Client: An exposed phenylalanine, with two stretches of binder helix leaning toward it, marks this site on an outer membrane beta-barrel protein from Xanthomonadales.

The target sequence is MKSNTTLYLLGLVAALSGNIAAASNWETSGYTGLGYVDENGIDDQSFSSSTSLVYRFNDTLGVEGGYTRFGDFKDNFDVTGGRAKAEVGIDGFTLGLNALINTGDSWYLTGRIGFWAWDADFKLSVPGTPTLRDSDSGTDLYAGAGFGYNFTERFGAGLGVSYYSVDVGGSNTGVYIVGLNTHYSFK

The starting binder, a 66-residue minibinder, is NSNLSPSERAALYKMLIITAFRIIYDIKAVQKKIEESGGKDEELKEIKQLLIDLFQETAKEAAELQ

Here is the predicted structure of the unmutated complex.
Amino acid sequence: MKSNTTLYLLGLVAALSGNIAAASNWETSGYTGLGYVDENGIDDQSFSSSTSLVYRFNDTLGVEGGYTRFGDFKDNFDVTGGRAKAEVGIDGFTLGLNALINTGDSWYLTGRIGFWAWDADFKLSVPGTPTLRDSDSGTDLYAGAGFGYNFTERFGAGLGVSYYSVDVGGSNTGVYIVGLNTHYSFK
Amino acid sequence: NSNLSPSERAALYKMLIITAFRIIYDIKAVQKKIEESGGKDEELKEIKQLLIDLFQETAKEAAELQ
Repeated sequence: MKSNTTLYLLGLVAALSGNIAAASNWETSGYTGLGYVDENGIDDQSFSSSTSLVYRFNDTLGVEGGYTRFGDFKDNFDVTGGRAKAEVGIDGFTLGLNALINTGDSWYLTGRIGFWAWDADFKLSVPGTPTLRDSDSGTDLYAGAGFGYNFTERFGAGLGVSYYSVDVGGSNTGVYIVGLNTHYSFK
Repeated sequence: NSNLSPSERAALYKMLIITAFRIIYDIKAVQKKIEESGGKDEELKEIKQLLIDLFQETAKEAAELQ
């Protein structure tokens, strides 16, 4: 139940966006798919999502703010006396720039870049040792790109990828979402 | 250990957790090299076991501060 907070927030933002759309310069943007870590440490995939509200300065460029959550990454490995398990959860708020370029008859390209304020939760389960927990937070860069097809003048969907930098303890790593990209304009 | 302030205990705990996750990374890197050797490099298997032992000792030390 609590693991679905991101989906609830995504649904709430989408529902509220309809009422905001009367302001004509607002859009929503989303990335939903598989998340993974860009290092050899934890080798797992998780269902992940990012939702943003975009204010357009013109037909192309806008400022975005939103929320990104990666599903928990988990890994198990053999140790003396059993199996150890490492779990990492990460989420954060994003603020950045968003570009949307409509090209051809119905195609689009999109890009984003900005900063996210992330929070990470760590859990270690080791045989013969009480469960260990910790958390950390920081602010790092994110960037993304996508392309697809505009099914209407307001709605498009396609494929996208977003990279989120995470610098923990001087060790820089990254997490990605790869999957569905969407945008919806409230004109 | 018994001479640590609360802030020093918290800092050491965080360092031990970071170290444990870093050792997991090293274990996985060594395992990948073992697989690339077709599972035949006995020195790498010994290094892997030493890293596992270090990981478990690091976790025990963190638990004592918890």

What holds them together?

Consultant: All the structures and binding effects here come from computation, not from experiment. That phenylalanine, target F77, meets I24, I27 and K28 of the binder's first helix and F55 of its second. Nearby, binder F21 rests on target A86, V88, F122 and L124, while binder Y13, K14 and I17 gather around target D134. Each design is compared with the parent, meaning the best binder so far.

Client: Take K14R. In the first helix, K14 forms a salt bridge with target D134 and a hydrogen bond to the S135 backbone.

Consultant: The mutation is predicted to be neutral. Arginine keeps both interactions and adds a salt bridge to target D136. Either positive side chain seems to suit this acidic patch, and the parent keeps lysine.

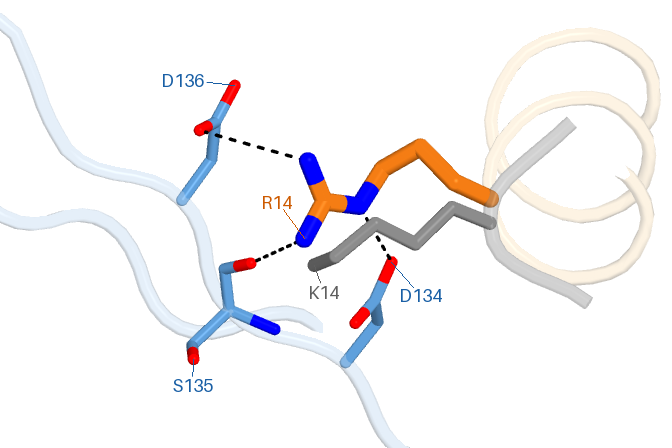
K14R beside target D134, S135 and D136, with the old side chain gray, the new one orange and target residues blue. The close-ups each come from a single predicted structure, whose polar contacts are dashed; a bond that most other predictions lack is treated as absent in the text.

Client: What about I24V, where the isoleucine lies against target F77?

Consultant: It comes out level in the prediction, so I24 stays. Valine touches target D75 and A86 as well as F77, but binder F21 loses target V88 and binder A62 loses target L132. Gains and losses may cancel.

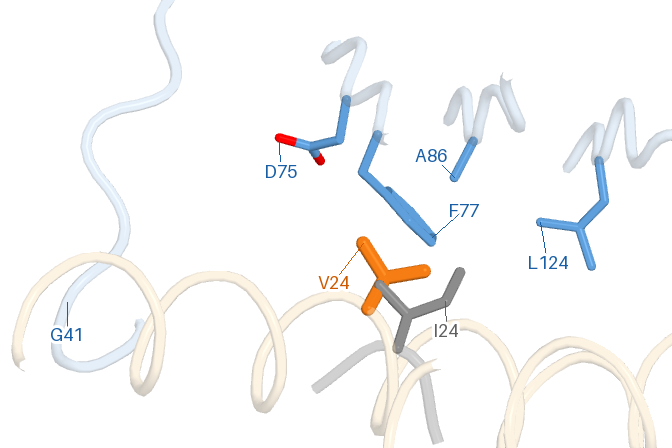
I24V with target G41, D75, F77, A86 and L124.

Client: In the second helix, I52 rests on target V79. How does I52V fare?

Consultant: The prediction is unchanged. Valine still reaches V79, so the extra carbon appears dispensable. Binder Q49 loses its hydrogen bond to target T80 at no evident cost.

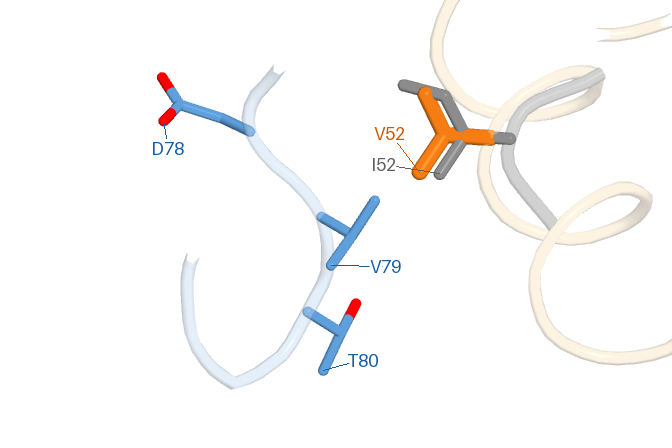
I52V with target D78, V79 and T80.

Client: And I52T, putting a hydroxyl at that same V79 contact?

Consultant: This too is predicted to be neutral. Threonine is branched like valine and keeps the contact, which suggests that modest packing suffices here. The parent retains I52.

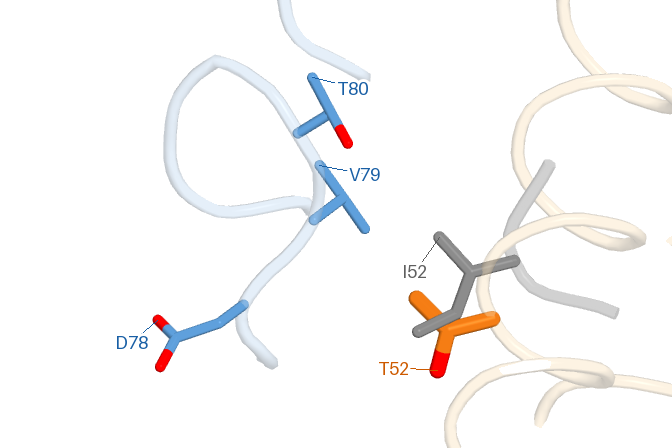
I52T with target D78, V79 and T80.

Client: K60, also in the second helix, only grazes target T129. What does K60T do?

Consultant: It comes out neither ahead nor behind in the prediction. Threonine is just as distant from that loop, so the position probably contributes little.

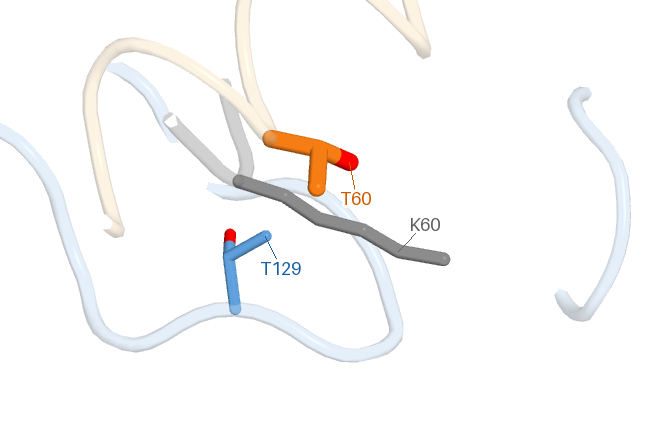
K60T near target T129.

Client: Now Y13H, in the first helix. The tyrosine contacts target L132 and D134 and hydrogen-bonds to the R133 backbone.

Consultant: This design comes out ahead in the prediction and becomes the parent. Histidine gives up L132 and R133 but sits against D134 and hydrogen-bonds to it. Binder K14 trades its D134 salt bridge and S135 hydrogen bond for a backbone hydrogen bond to D134 and packing against D134 and D136. The smaller ring may let the helix settle more comfortably around the aspartate.

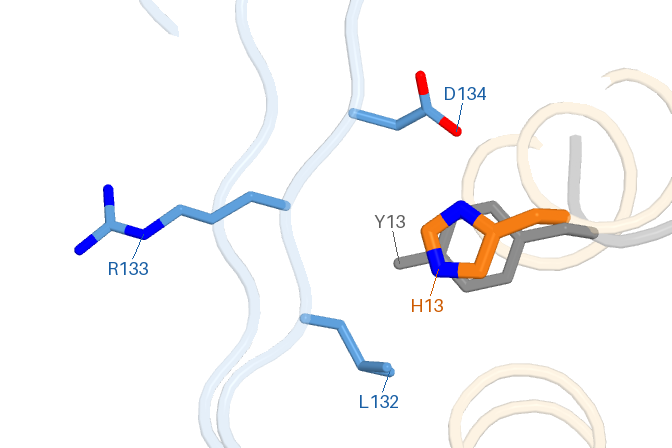
Y13H with target L132, R133 and D134.

Client: In this parent, Y25 of the first helix leans on target E39. What happens with Y25G?

Consultant: Removing the side chain is predicted to be neutral. Glycine merely brushes the target loop at N40 and G41, so the ring's E39 contact seems worth little in this parent.

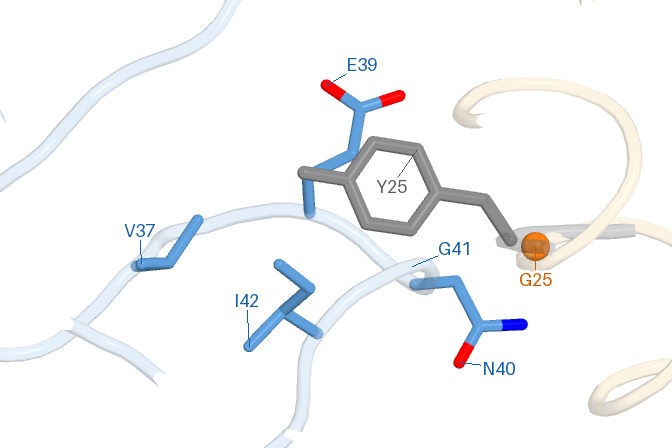
Y25G with target V37, E39, N40, G41 and I42.

Client: And Y25N, replacing that ring on E39 with an amide?

Consultant: Again the prediction holds level, and Y25 stays. Asparagine hydrogen-bonds to target E39 and the G41 backbone. Those bonds may only repay the cost of taking polar groups out of water.

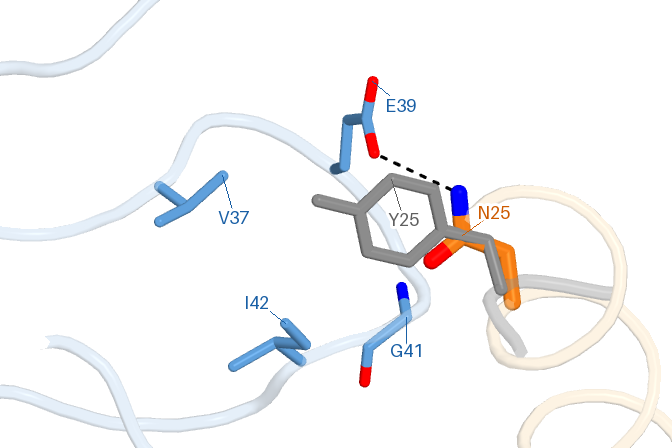
Y25N with target V37, E39, G41 and I42.

Client: Binder I24 still touches target F77. How about I24L?

Consultant: Leucine is predicted to be neutral and is not kept. It contacts F77 alone, as isoleucine does, so moving the branch apparently offers nothing new.

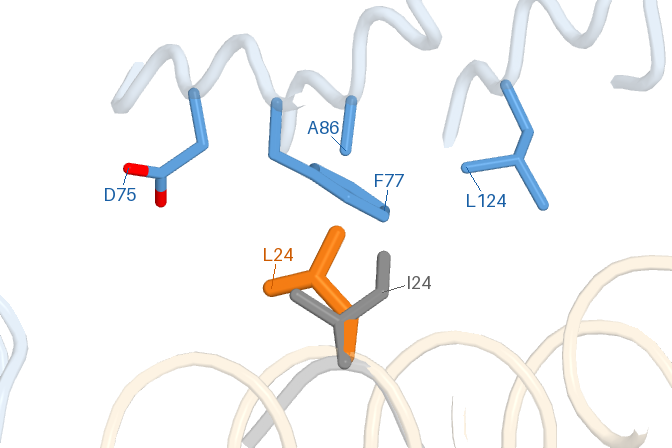
I24L with target D75, F77, A86 and L124.

Client: What does I24V do at that F77 contact with H13 present?

Consultant: Here it is predicted to be beneficial, and Y13H/I24V becomes the parent. Valine meets target D75, F77 and A86. Binder F21 regains target V88, Y25 reaches target V37 and I27 returns to F77, although binder R22 loses target G169. Valine makes the same contacts as in the earlier neutral design, so the gain probably lies in how its neighbors settle, which depends on the parent.

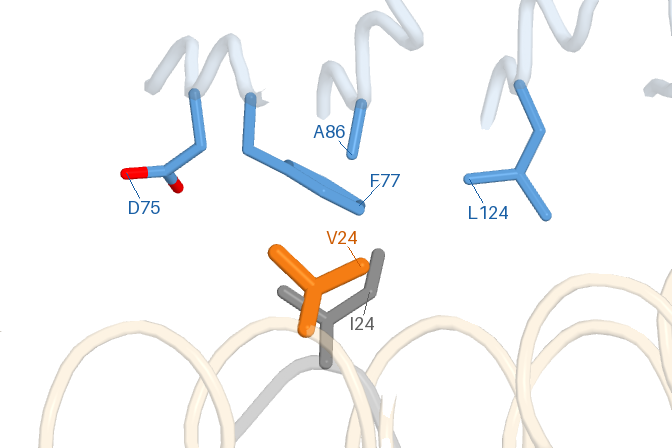
I24V with target D75, F77, A86 and L124.

Client: A20, in the first helix, hardly reaches target L124. What of A20L?

Consultant: The prediction shows no real difference, so alanine remains. Leucine does meet L124, but binder Y25 loses target V37 and binder F55 loses target V79. Filling this space may just shift packing from elsewhere.

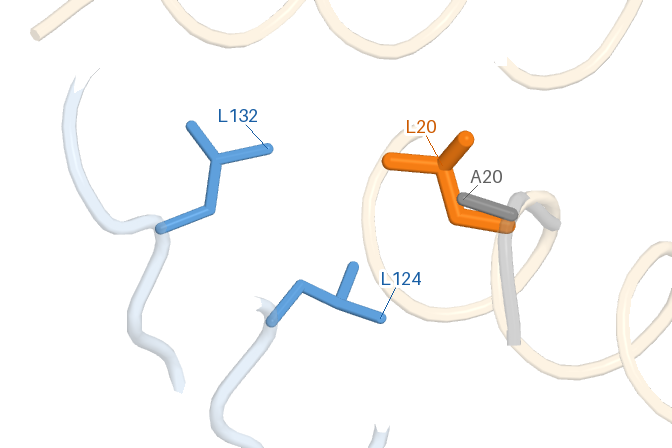
A20L with target L124 and L132.

Client: Y25 now lies across target V37, E39 and I42. How does Y25N do in this parent?

Consultant: It comes out behind in the prediction and is dropped. Asparagine retains only I42, while binder F21 loses target V88 and binder V24 loses target D75. The ring covers more surface in this parent, which plausibly explains why a previously neutral mutation now has a cost.

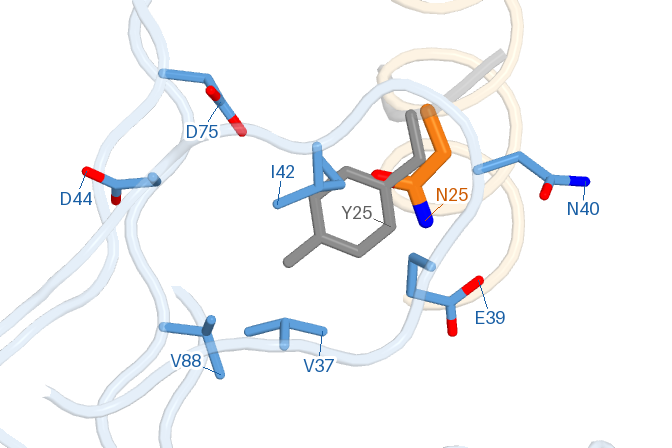
Y25N with target V37, E39, N40, I42, D44, D75 and V88.

Client: One turn along, K28 rests against target I42. What about K28G?

Consultant: That is predicted to be deleterious, so lysine stays. Glycine loses I42 and only skims target G41. The likely costs are the lost packing of lysine's hydrocarbon stem and glycine's tendency to loosen a helix.

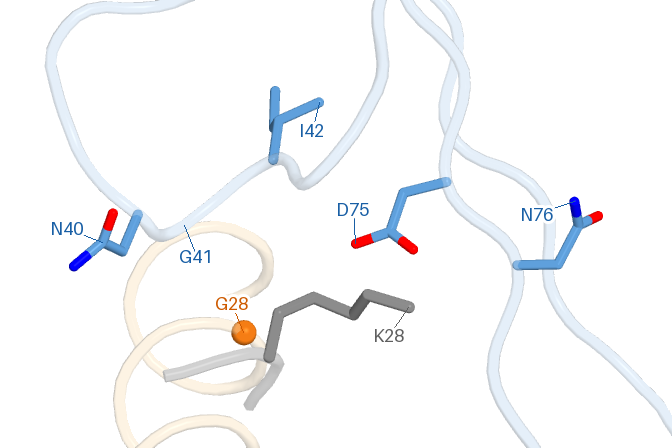
K28G with target N40, G41, I42, D75 and N76.

Client: L44, in the binder's second helix, has no lasting contact with the target. And L44A?

Consultant: A neutral result is predicted. Alanine makes no lasting contact either, and it suits a helix, so there is probably little to disturb.

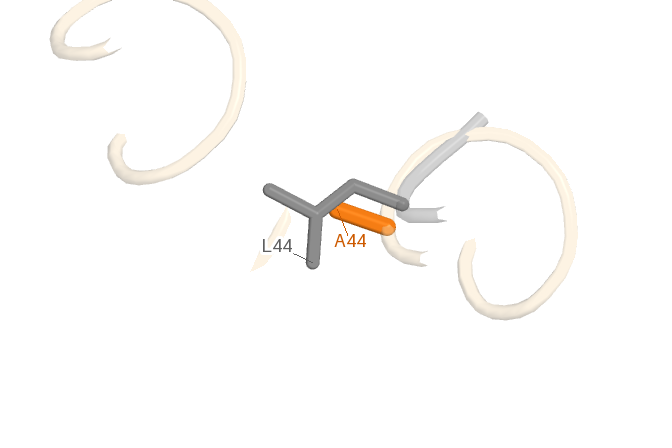
L44A, with no target residue close enough to be drawn.

Client: In the first helix, I17 nestles among target F122, L132, R133 and D134. What does I17W do?

Consultant: It is predicted to be strongly deleterious, and I17 stays. Tryptophan keeps F122 and D134, even hydrogen-bonding to the latter, but loses L132 and R133. Binder H13 and K14 both lose their packing against D134, and K14 its backbone hydrogen bond. The large ring probably crowds this cluster apart, and a new salt bridge from binder K28 to target D44 does not compensate.

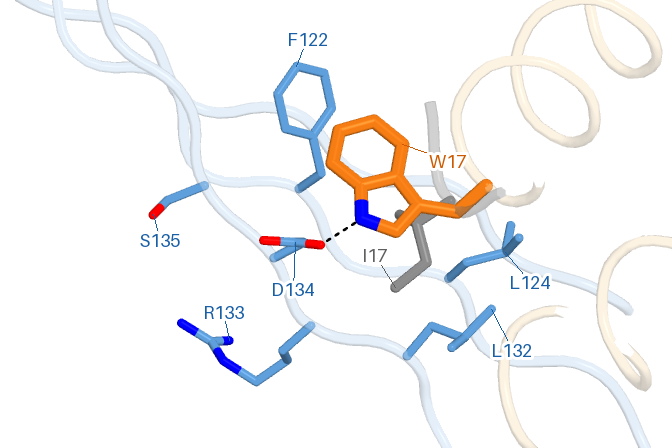
I17W with target F122, L124, L132, R133, D134 and S135.

Client: F21 spans target A86, E87, V88, F122 and L124. How does F21Q fare?

Consultant: It comes out even in the prediction, and the parent keeps F21. Glutamine holds on to just V88 and F122. The contacts do not explain why losing so much packing costs so little.

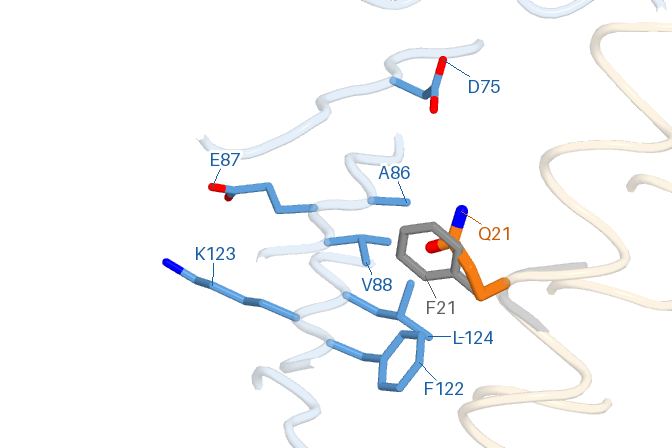
F21Q with target D75, A86, E87, V88, F122, K123 and L124.

Client: Near the end of the second helix, A63 is at the fringe of target T129, P130 and L132. What about A63S?

Consultant: Serine is predicted to be neutral. It stays at the same fringe, apparently without a partner for its hydroxyl.

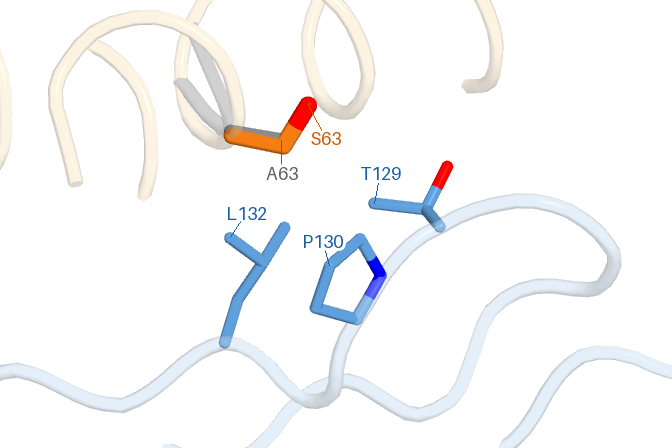
A63S with target T129, P130 and L132.

Client: Which design is best overall?

Consultant: Y13H/I24V, which comes out far ahead of the start in the prediction and has a confidently modelled interface.

Its sequence is NSNLSPSERAALHKMLIITAFRIVYDIKAVQKKIEESGGKDEELKEIKQLLIDLFQETAKEAAELQ

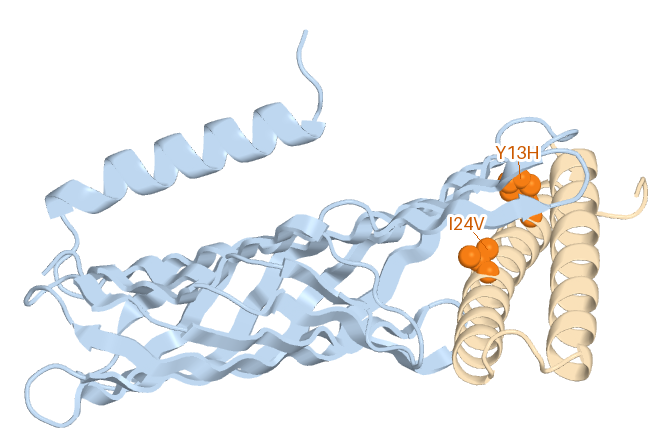
The final complex, with the target pale blue, the binder pale orange and the side chains that differ from the start as orange spheres.

Client: So what does this target want from a binder?

Consultant: Around target D134, the predictions favor a compact hydrogen-bonding histidine at binder position 13 and a medium hydrophobic residue such as isoleucine at 17. Position 14 suits a positive side chain, with lysine and arginine equivalent in the starting design. By target F77, they favor valine at 24 once H13 is present. That combination does best with tyrosine at 25 across target V37, E39 and I42, and lysine at 28 against I42.

Binder F21 makes broad contacts yet tolerates glutamine. In the second helix, F55 covers target F77, V79, A84, L124 and V126, and Q56 hydrogen-bonds to target T80, but neither is mutated, so their importance is inferred from structure alone. Binder positions 20, 44, 52, 60 and 63 are indifferent to the mutations tried.

The predictions argue against tryptophan's bulk at 17, glycine at 28, and asparagine at 25 once the ring is well seated. Extra contacts alone do not guarantee better predicted binding, and a mutation that is neutral in one parent can matter in another.